Fitting a nanobody to a greasy patch ringed with charge

The site on this Cytophagales protein involved in cell division poses a mixed chemical problem. Its helices present leucines and a valine among arginines and glutamates, so a binder has to cover hydrocarbon while accommodating charges of both signs.

The target sequence: MMEKQEVLQLHERLNERFFGASGLRDERALEAALARPLASFGGDELYPGPLEKAAALAESLTKNHPFVEGNMRTAYVLMRLQLLEAGLDLSAGEEERQQLMLALATSRMHYSQLLAWLQQHTKRAP

The starting binder, a nanobody of 113 residues: QVQLVESGGGLVQPGRSLRLSCAASGYTSGSALWAWYRQAPGKQRELVASIVGDRYTFYADSVKGRFTISRDNGKNTVYLQMNSLKPEDTAVYYCNVDFNDYWGQGTQVTVSS

Predicted structure:
């Protein structure tokens, strides 16, 4: 799991690539989003698998809105990296990925919907 | 649009080393995430290594301890140092940046006696 400083560096580079304004709007909002996948209750992980962790991370970043711009793109790349490090990757085509990115950007996809989408569009990376 | 150019491949004997390079163009600044993939004949493209920012790295189990990914600070270039090469490493090697949909031509690595 990437730490806050590495996420900030990722965000800055992605935002520069796409000519967006970079900058942290709310540091606590970022810290909360990064902590969510690791959350537990009564000693049990709330997000025990890689799909659950990836969905929680992506939703929290887009909903918490920690950056001035580029929240969705940062969330999408981090979600994919989380999957890749777990030996998984998206099996969705370009149009499906673009629709997911739009849904994340507009906060139309909540955790359970995103988890279901990942379950249908993720396969083991070879 | 990002353009990727891989280089540094070749034919080498087992146990030898190669260093691959990948240059990206079409950015206004540096990239956030670089990855090297490889594809052997008849197989799917697989992740070899990735680097986020300057130092956050990941390696496939098959290459851990033998391969090192690195990037040039201030340039849009990523490298893959491949040591102790094995015949199983024979493949076309591709780089990618930020999960881009566009791929370069790749660079062939052949490890044979």
């Amino acid at each position: 799991m990437m730490e806050k400083q590495e996420v900030l560096q990722l965000h800055e580079r992605l935002n520069e690539r796409f000519f967006g304004a970079s900058g942290l709007r709310d540091e606590r909002a970022l810290e909360a989003a990064l902590a969510r996948p690791l959350a537990s209750f009564g000693g049990d992980e709330l997000y025990p698998g890689p799909l659950e962790k990836a969905a929680a991370l992506a939703e929290s970043l887009t909903k918490n809105h920690p950056f001035v711009e580029g929240n969705m793109r940062t969330a999408y790349v981090l979600m994919r990296l989380q999957l890749l490090e777990a030996g998984l990757d998206l099996s969705a085509g370009e149009e499906e990925r673009q629709q997911l990115m739009l849904a994340l950007a507009t906060s139309r996809m909540h955790y359970s919907q995103l988890l279901a989408w990942l379950q249908q569009h993720t396969k083991r990376a070879p | 649009q990002v353009q990727l150019v891989e280089s540094g491949g070749g034919l080498v004997q087992p146990g030898r080393s190669l260093r691959l390079s990948c240059a990206a163009s079409g950015y206004t600044s540096g990239s956030a995430l670089w990855a090297w993939y490889r594809q052997a004949p008849g197989k799917q493209r697989e992740l070899v290594a990735s680097i986020v920012g300057d130092r956050y790295t990941f390696y496939a189990d098959s290459v851990k301890g033998r391969f090192t990914i690195s990037r040039d600070n201030g340039k849009n270039t990523v490298y893959l140092q491949m040591n102790s090469l094995k015949p199983e490493d024979t493949a076309v090697y591709y780089c990618n940046v930020d999960f881009n949909d566009y791929w370069g031509q790749g660079t062939q690595v052949t490890v044979s006696s």

Numbering runs sequentially along each chain, without an antibody scheme. Nothing here has been tested at the bench: structures and binding effects all come from a model. A script picks the mutations, and each candidate is built on and compared with the best design so far, the incumbent.

Is a candidate with L33K and Y56R affinity-enhancing, affinity-reducing or neutral? Strongly affinity-reducing, the model predicts, with no reliable pose. The binder's Leu33 in CDR1 rests on target Leu81, while its Tyr56 in CDR2 touches target Met1, Met2 and Glu6 and hydrogen-bonds to Glu85. Putting charge against a leucine is a plausible cost, though either mutation could be responsible.

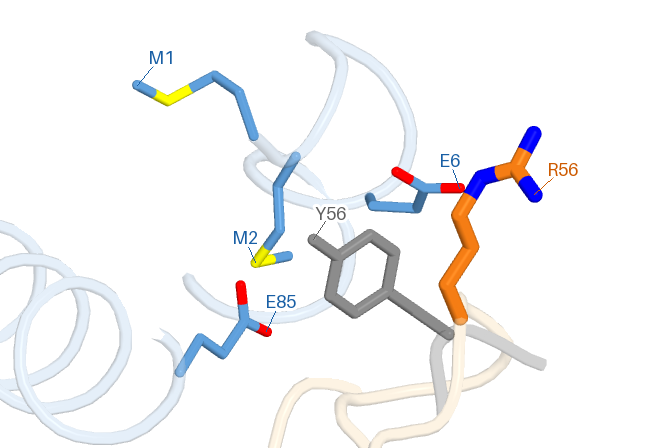
Y56R, overlaid on the earlier pose near target Met1, Met2, Glu6 and Glu85, with the old side chain gray, the new one orange and target residues blue. Here and below, any dashes link polar atoms that lie close in one sampled model; the text goes by what most predictions agree on, which may be fewer bonds.

Do G30S and A32S help or hurt? They are predicted to hurt badly, leaving the docking uncertain. In CDR1, Gly30 grazes target Arg13, and Ala32 nestles against target Leu10, Arg13 and Leu14. A hydroxyl may be unwelcome among those leucines, or the loop may need glycine's flexibility.

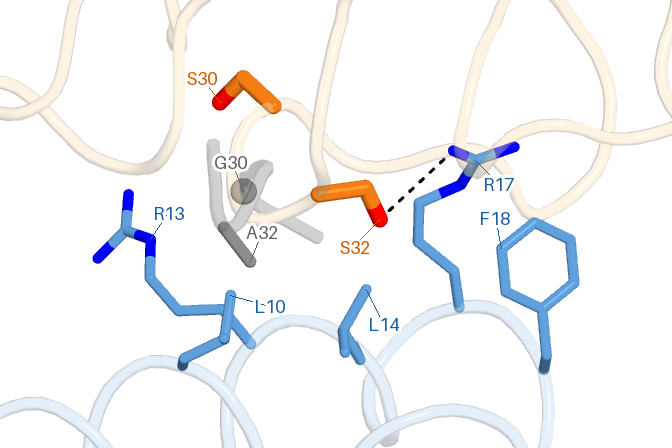
G30S and A32S near target Leu10, Arg13 and Leu14.

Where does a candidate with S29K and S31P rank against the incumbent? Above it in predicted binding, so both mutations carry forward. The binder's Ser29 only brushes the target, whereas Lys29 forms a salt bridge with target Glu12 and backbone hydrogen bonds to Arg13 and Glu16. Pro31 touches target Arg13 as lightly as the serine it replaces, but may stiffen CDR1. Elsewhere, binder Arg55 pairs with target Glu6, while binder Asp54 loses its bridge to target Arg13.

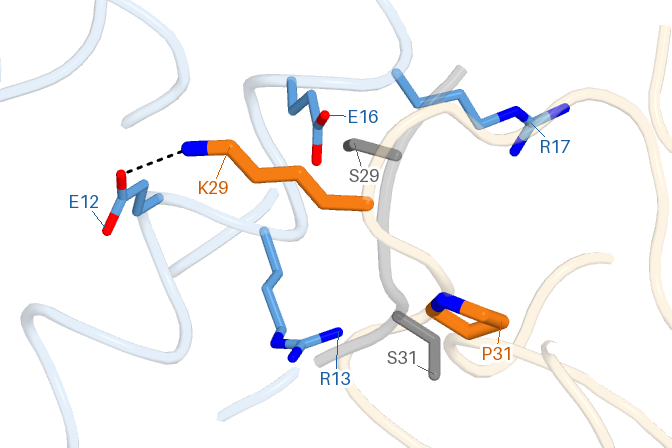
S29K and S31P beside target Glu12, Arg13, Glu16 and Arg17.

Would K29S and N100S make the complex more or less stable? About equally stable, by prediction, and the incumbent stays. Binder Ser29 gives up the bridge to target Glu12 but keeps the backbone bonds and hydrogen-bonds to Glu16. In CDR3, Ser100 loses asparagine's faint contact with target Arg73. The lysine's salt bridge therefore looks replaceable.

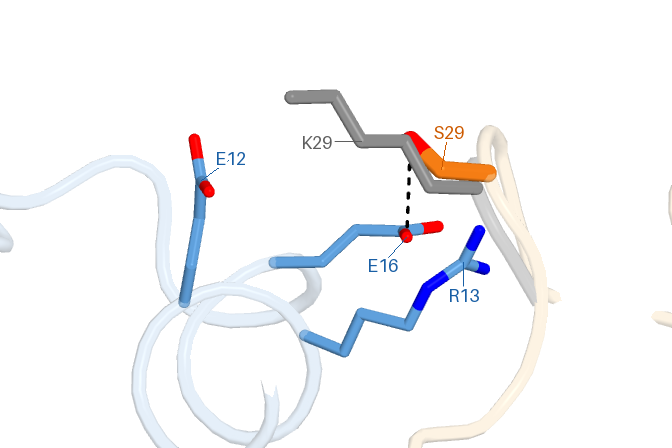
K29S beside target Glu12, Arg13 and Glu16.

Is binding worse or better with K29E and G30A? Worse, according to the model. Binder Glu29 loses the salt bridge and backbone bonds and sits near the like charge of target Glu16, while Ala30 only skims target Arg13. Since serine seems acceptable at 29, repulsion is a likelier explanation than the missing lysine, though the alanine may contribute.

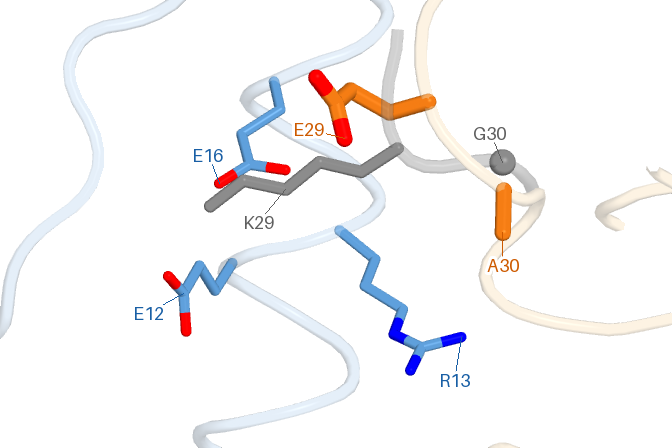
K29E and G30A near target Glu12, Arg13 and Glu16.

Should we expect a candidate with D98Y and Y102D to keep, gain or lose binding? It is predicted to gain, and becomes the incumbent. In CDR3, Asp98 lies against target Leu14, while Tyr98 reaches Leu10 as well. An aromatic ring plausibly suits these leucines better than a carboxylate. Binder position 102 makes no lasting contact either way. In CDR1, Gly30 gains a backbone hydrogen bond to target Arg13, and Lys29 loses its bridge to Glu12.

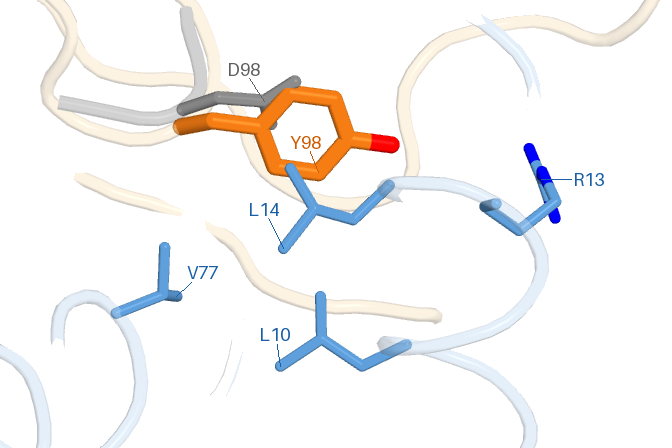
D98Y among target Leu10, Arg13, Leu14 and Val77.

How would you classify the effect of S50T and Y56T on affinity? Enhancing, in the prediction, and both CDR2 mutations are kept. Ser50 grazes target Leu84, and Thr50, with its extra methyl, grazes Leu81 too. Thr56 abandons the tyrosine's contact with target Met2 and its hydrogen bond to Glu6. These contacts do not readily explain the gain.

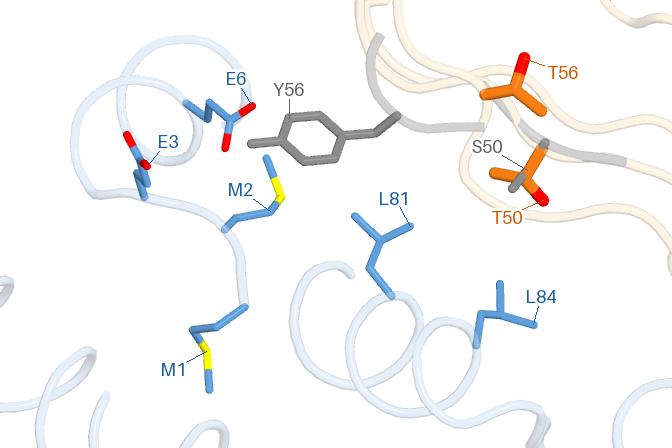
S50T and Y56T with target Met2, Glu6, Leu81 and Leu84.

Do T50K and D102Y help or hurt? They hurt greatly in the model, which finds no convincing pose. Binder position 102 is off the interface and merely regains its original tyrosine. Suspicion falls on binder Lys50, which puts a long, charged side chain where threonine borders target Leu81 and Leu84.

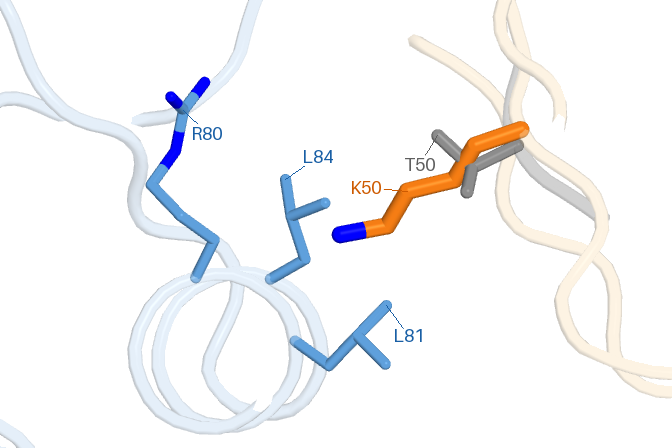
T50K, overlaid on the earlier pose, near target Arg80, Leu81 and Leu84.

Does a candidate with P31S and V52E rank above, below or level with the incumbent? Far below in predicted binding, with its placement unresolved. The binder's Pro31 has only a glancing contact with target Arg13, but its Val52 in CDR2 sits on target Leu81. Burying a carboxylate there is probably costly, and losing proline may also loosen CDR1.

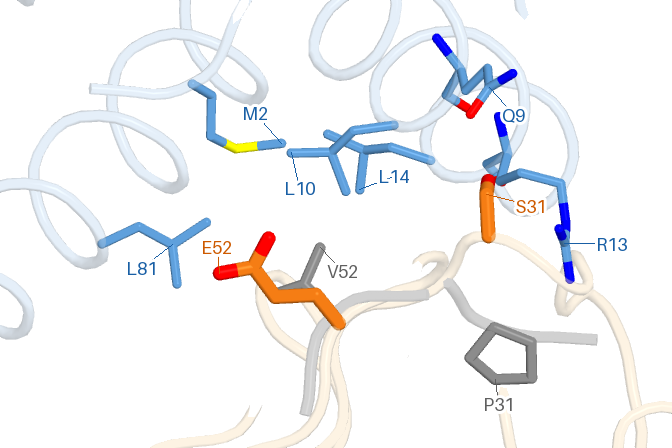
P31S and V52E, overlaid on the earlier pose, with target Leu10, Arg13 and Leu81.

With P31A and Y98D, would the complex be more or less stable? Less stable, the model says. Binder Asp98 keeps target Leu14 and makes a backbone hydrogen bond to Arg73, but lets go of Leu10. Binder Ala31 brushes target Arg13 as proline does, while neighboring Gly30 loses its bond to that arginine. This supports a role for the tyrosine without isolating it.

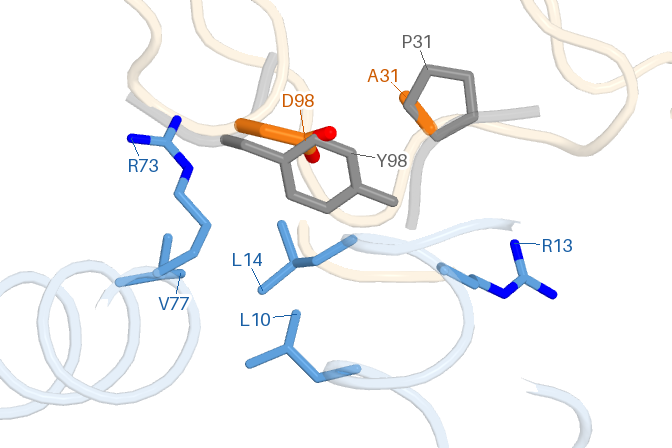
P31A and Y98D with target Leu10, Arg13, Leu14 and Arg73.

Is binding worse or better with L33W and Y98I? Predicted binding is much worse, and no dependable pose emerges. The binder's Leu33 meets target Leu81, and its Tyr98 covers Leu10 and Leu14. Both replacements are hydrophobic, so shape may be the trouble: tryptophan could crowd the first spot, and isoleucine could underfill the second.

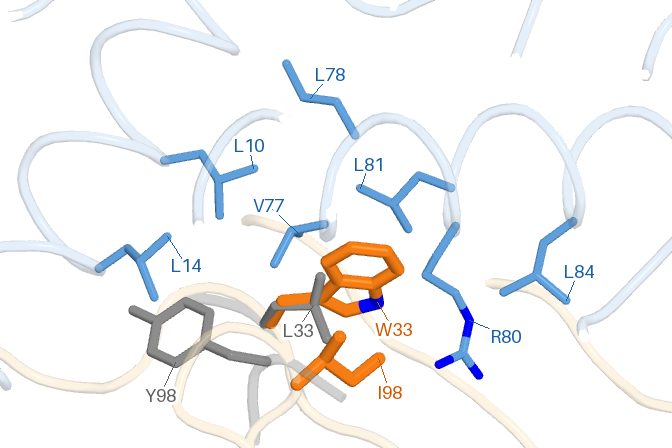
L33W and Y98I, overlaid on the earlier pose, among target Leu10, Leu14 and Leu81.

Is a candidate with G30I and F99Y likely to keep, gain or lose binding? The model expects a heavy loss and cannot place it with confidence. Binder Gly30 bonds to target Arg13 through its backbone, an arrangement a branched side chain might disturb. In CDR3, Phe99 lies among target Val77, Arg80, Leu81 and Leu84, largely nonpolar surroundings for an added hydroxyl.

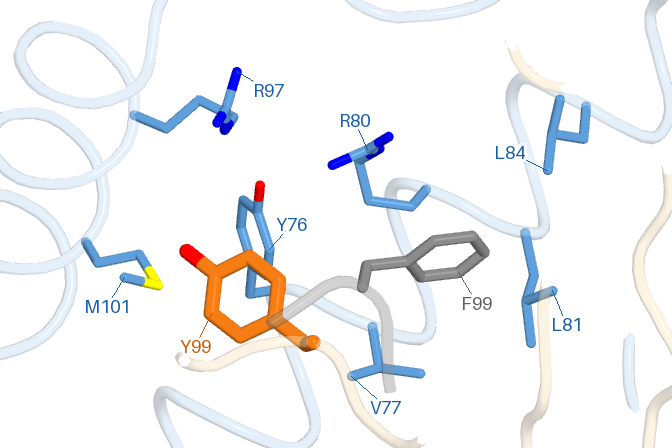
F99Y, overlaid on the earlier pose, near target Val77, Arg80, Leu81 and Leu84.

Do Y27F and D101Y enhance affinity, reduce it or leave it alone? They reduce predicted affinity. In CDR1, Phe27 picks up contact with target Arg17 that the incumbent's tyrosine lacks. In CDR3, Tyr101 still touches target Glu94 and escapes aspartate's repulsion from it, but forfeits the salt bridge to Arg97. That bridge may be worth more than these gains.

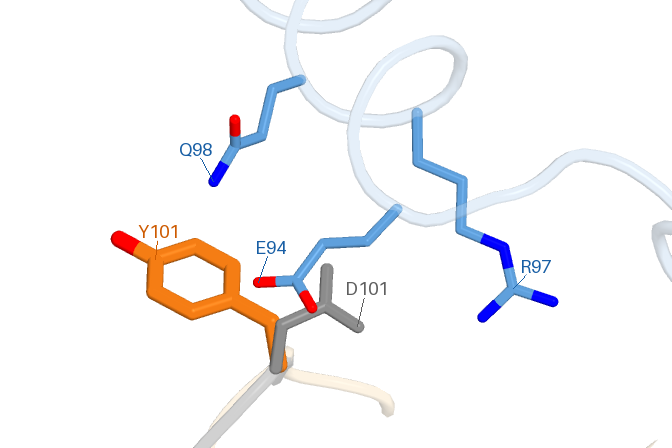
D101Y beside target Glu94, Arg97 and Gln98.

Do Y98K and D101E help or hurt? They hurt severely in the prediction, which yields no trustworthy pose. Lysine replaces the binder ring covering target Leu10 and Leu14 with a charged chain. Binder Glu101 keeps its charge, but its extra length could upset the pairing with target Arg97 or bring it nearer Glu94.

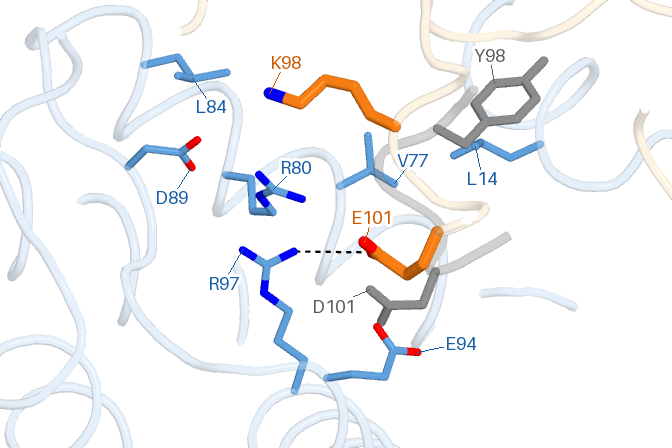
Y98K and D101E with target Leu14, Val77, Glu94 and Arg97.

How does a candidate with F99Y and N100E rank? Below the incumbent in predicted binding. Binder Glu100, replacing an asparagine that scarcely meets the target, gains a salt bridge to target Arg73 and contact with Phe18. Binder Tyr99 keeps target Arg80, Leu81 and Leu84 but loses Val77, which may outweigh the new bridge. A pose survives here, hinting that G30I contributes to the larger loss seen earlier.

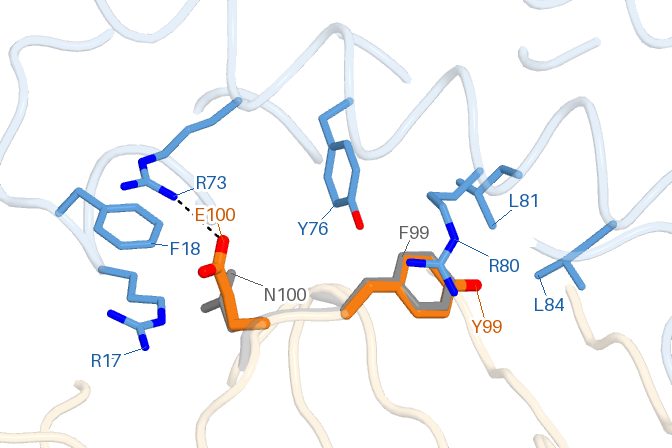
F99Y and N100E with target Phe18, Arg73, Arg80, Leu81 and Leu84.

Would F58A and F99W leave the complex more or less stable? Much less stable, as modelled. In CDR2, Ala58 still touches target Leu84 but loses phenylalanine's reach to Ala125. Binder Trp99, like tyrosine, misses target Val77. Both larger rings may fit this spot poorly, though removing the ring at 58 could matter as much.

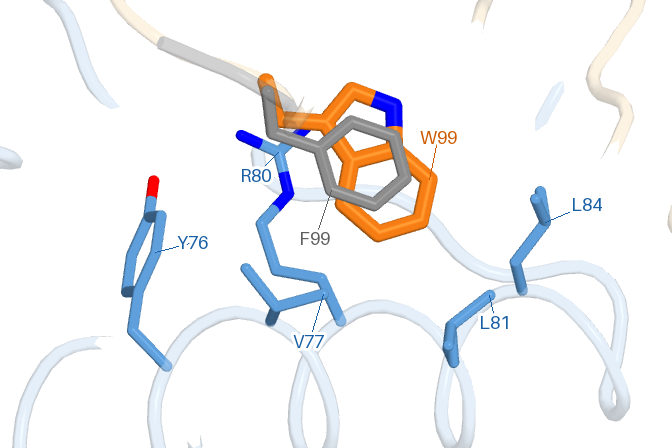
F99W near target Val77, Arg80, Leu81 and Leu84.

Is binding worse or better with R55E and Y98W? Far worse, by prediction, with no settled pose. In CDR2, the mutation turns Arg55, the salt-bridge partner of target Glu6, into a like charge. Binder Trp98 may also be too bulky for the space tyrosine occupies against target Leu10 and Leu14.

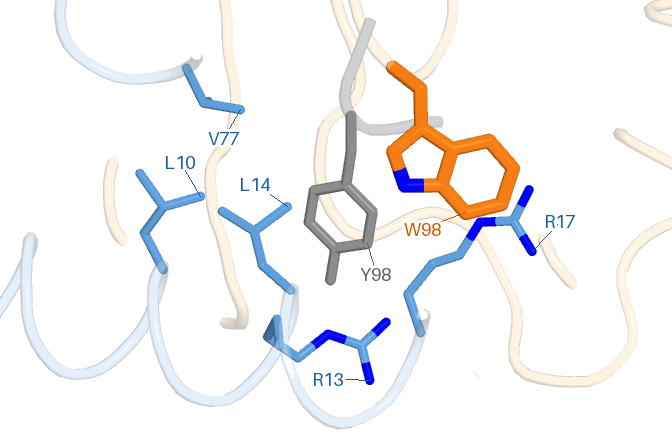
Y98W near target Leu10, Arg13, Leu14 and Val77.

The best design overall carries S29K, S31P, S50T, Y56T, D98Y and Y102D. Its predicted binding is far better than the starting nanobody's, and the model is confident of its interface.

Its sequence: QVQLVESGGGLVQPGRSLRLSCAASGYTKGPALWAWYRQAPGKQRELVATIVGDRTTFYADSVKGRFTISRDNGKNTVYLQMNSLKPEDTAVYYCNVYFNDDWGQGTQVTVSS

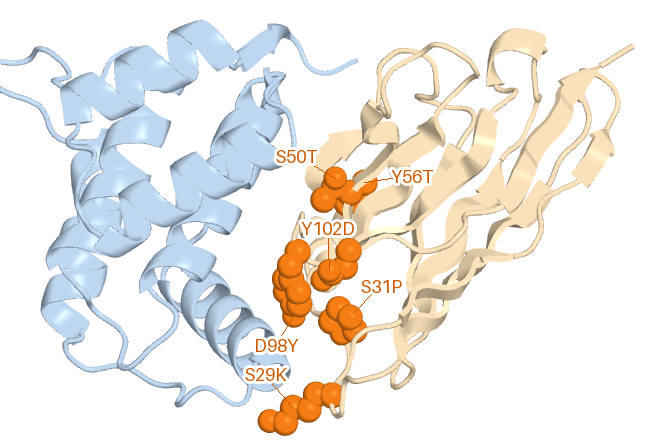
The whole final complex, with the target pale blue, the binder pale orange and side chains that differ from the start as orange spheres.

Because mutations come in pairs, preferences at single positions remain inferences. The predictions favor a closely fitted nonpolar center on the binder: Phe99 against target Val77, Arg80, Leu81 and Leu84; Leu33 and Val52 on target Leu81; and Leu47 and Phe58 on target Leu84, with a small residue such as Thr50 alongside. Target Leu10 and its neighbors appear best covered by the binder's Tyr98 and compact Ala32.

Around that center, the predictions favor matched charges, with binder Arg55 facing target Glu6 and binder Asp101 facing target Arg97. Binder Lys29 bridges to target Glu12 in the final model, although serine seems to serve too. Gly30 and Pro31 are worth keeping in that loop, whereas binder position 56 needs no target contact. The changes the model appears to disfavor are charges against the target's leucines, acids facing its glutamates, and larger rings at binder positions 98 and 99.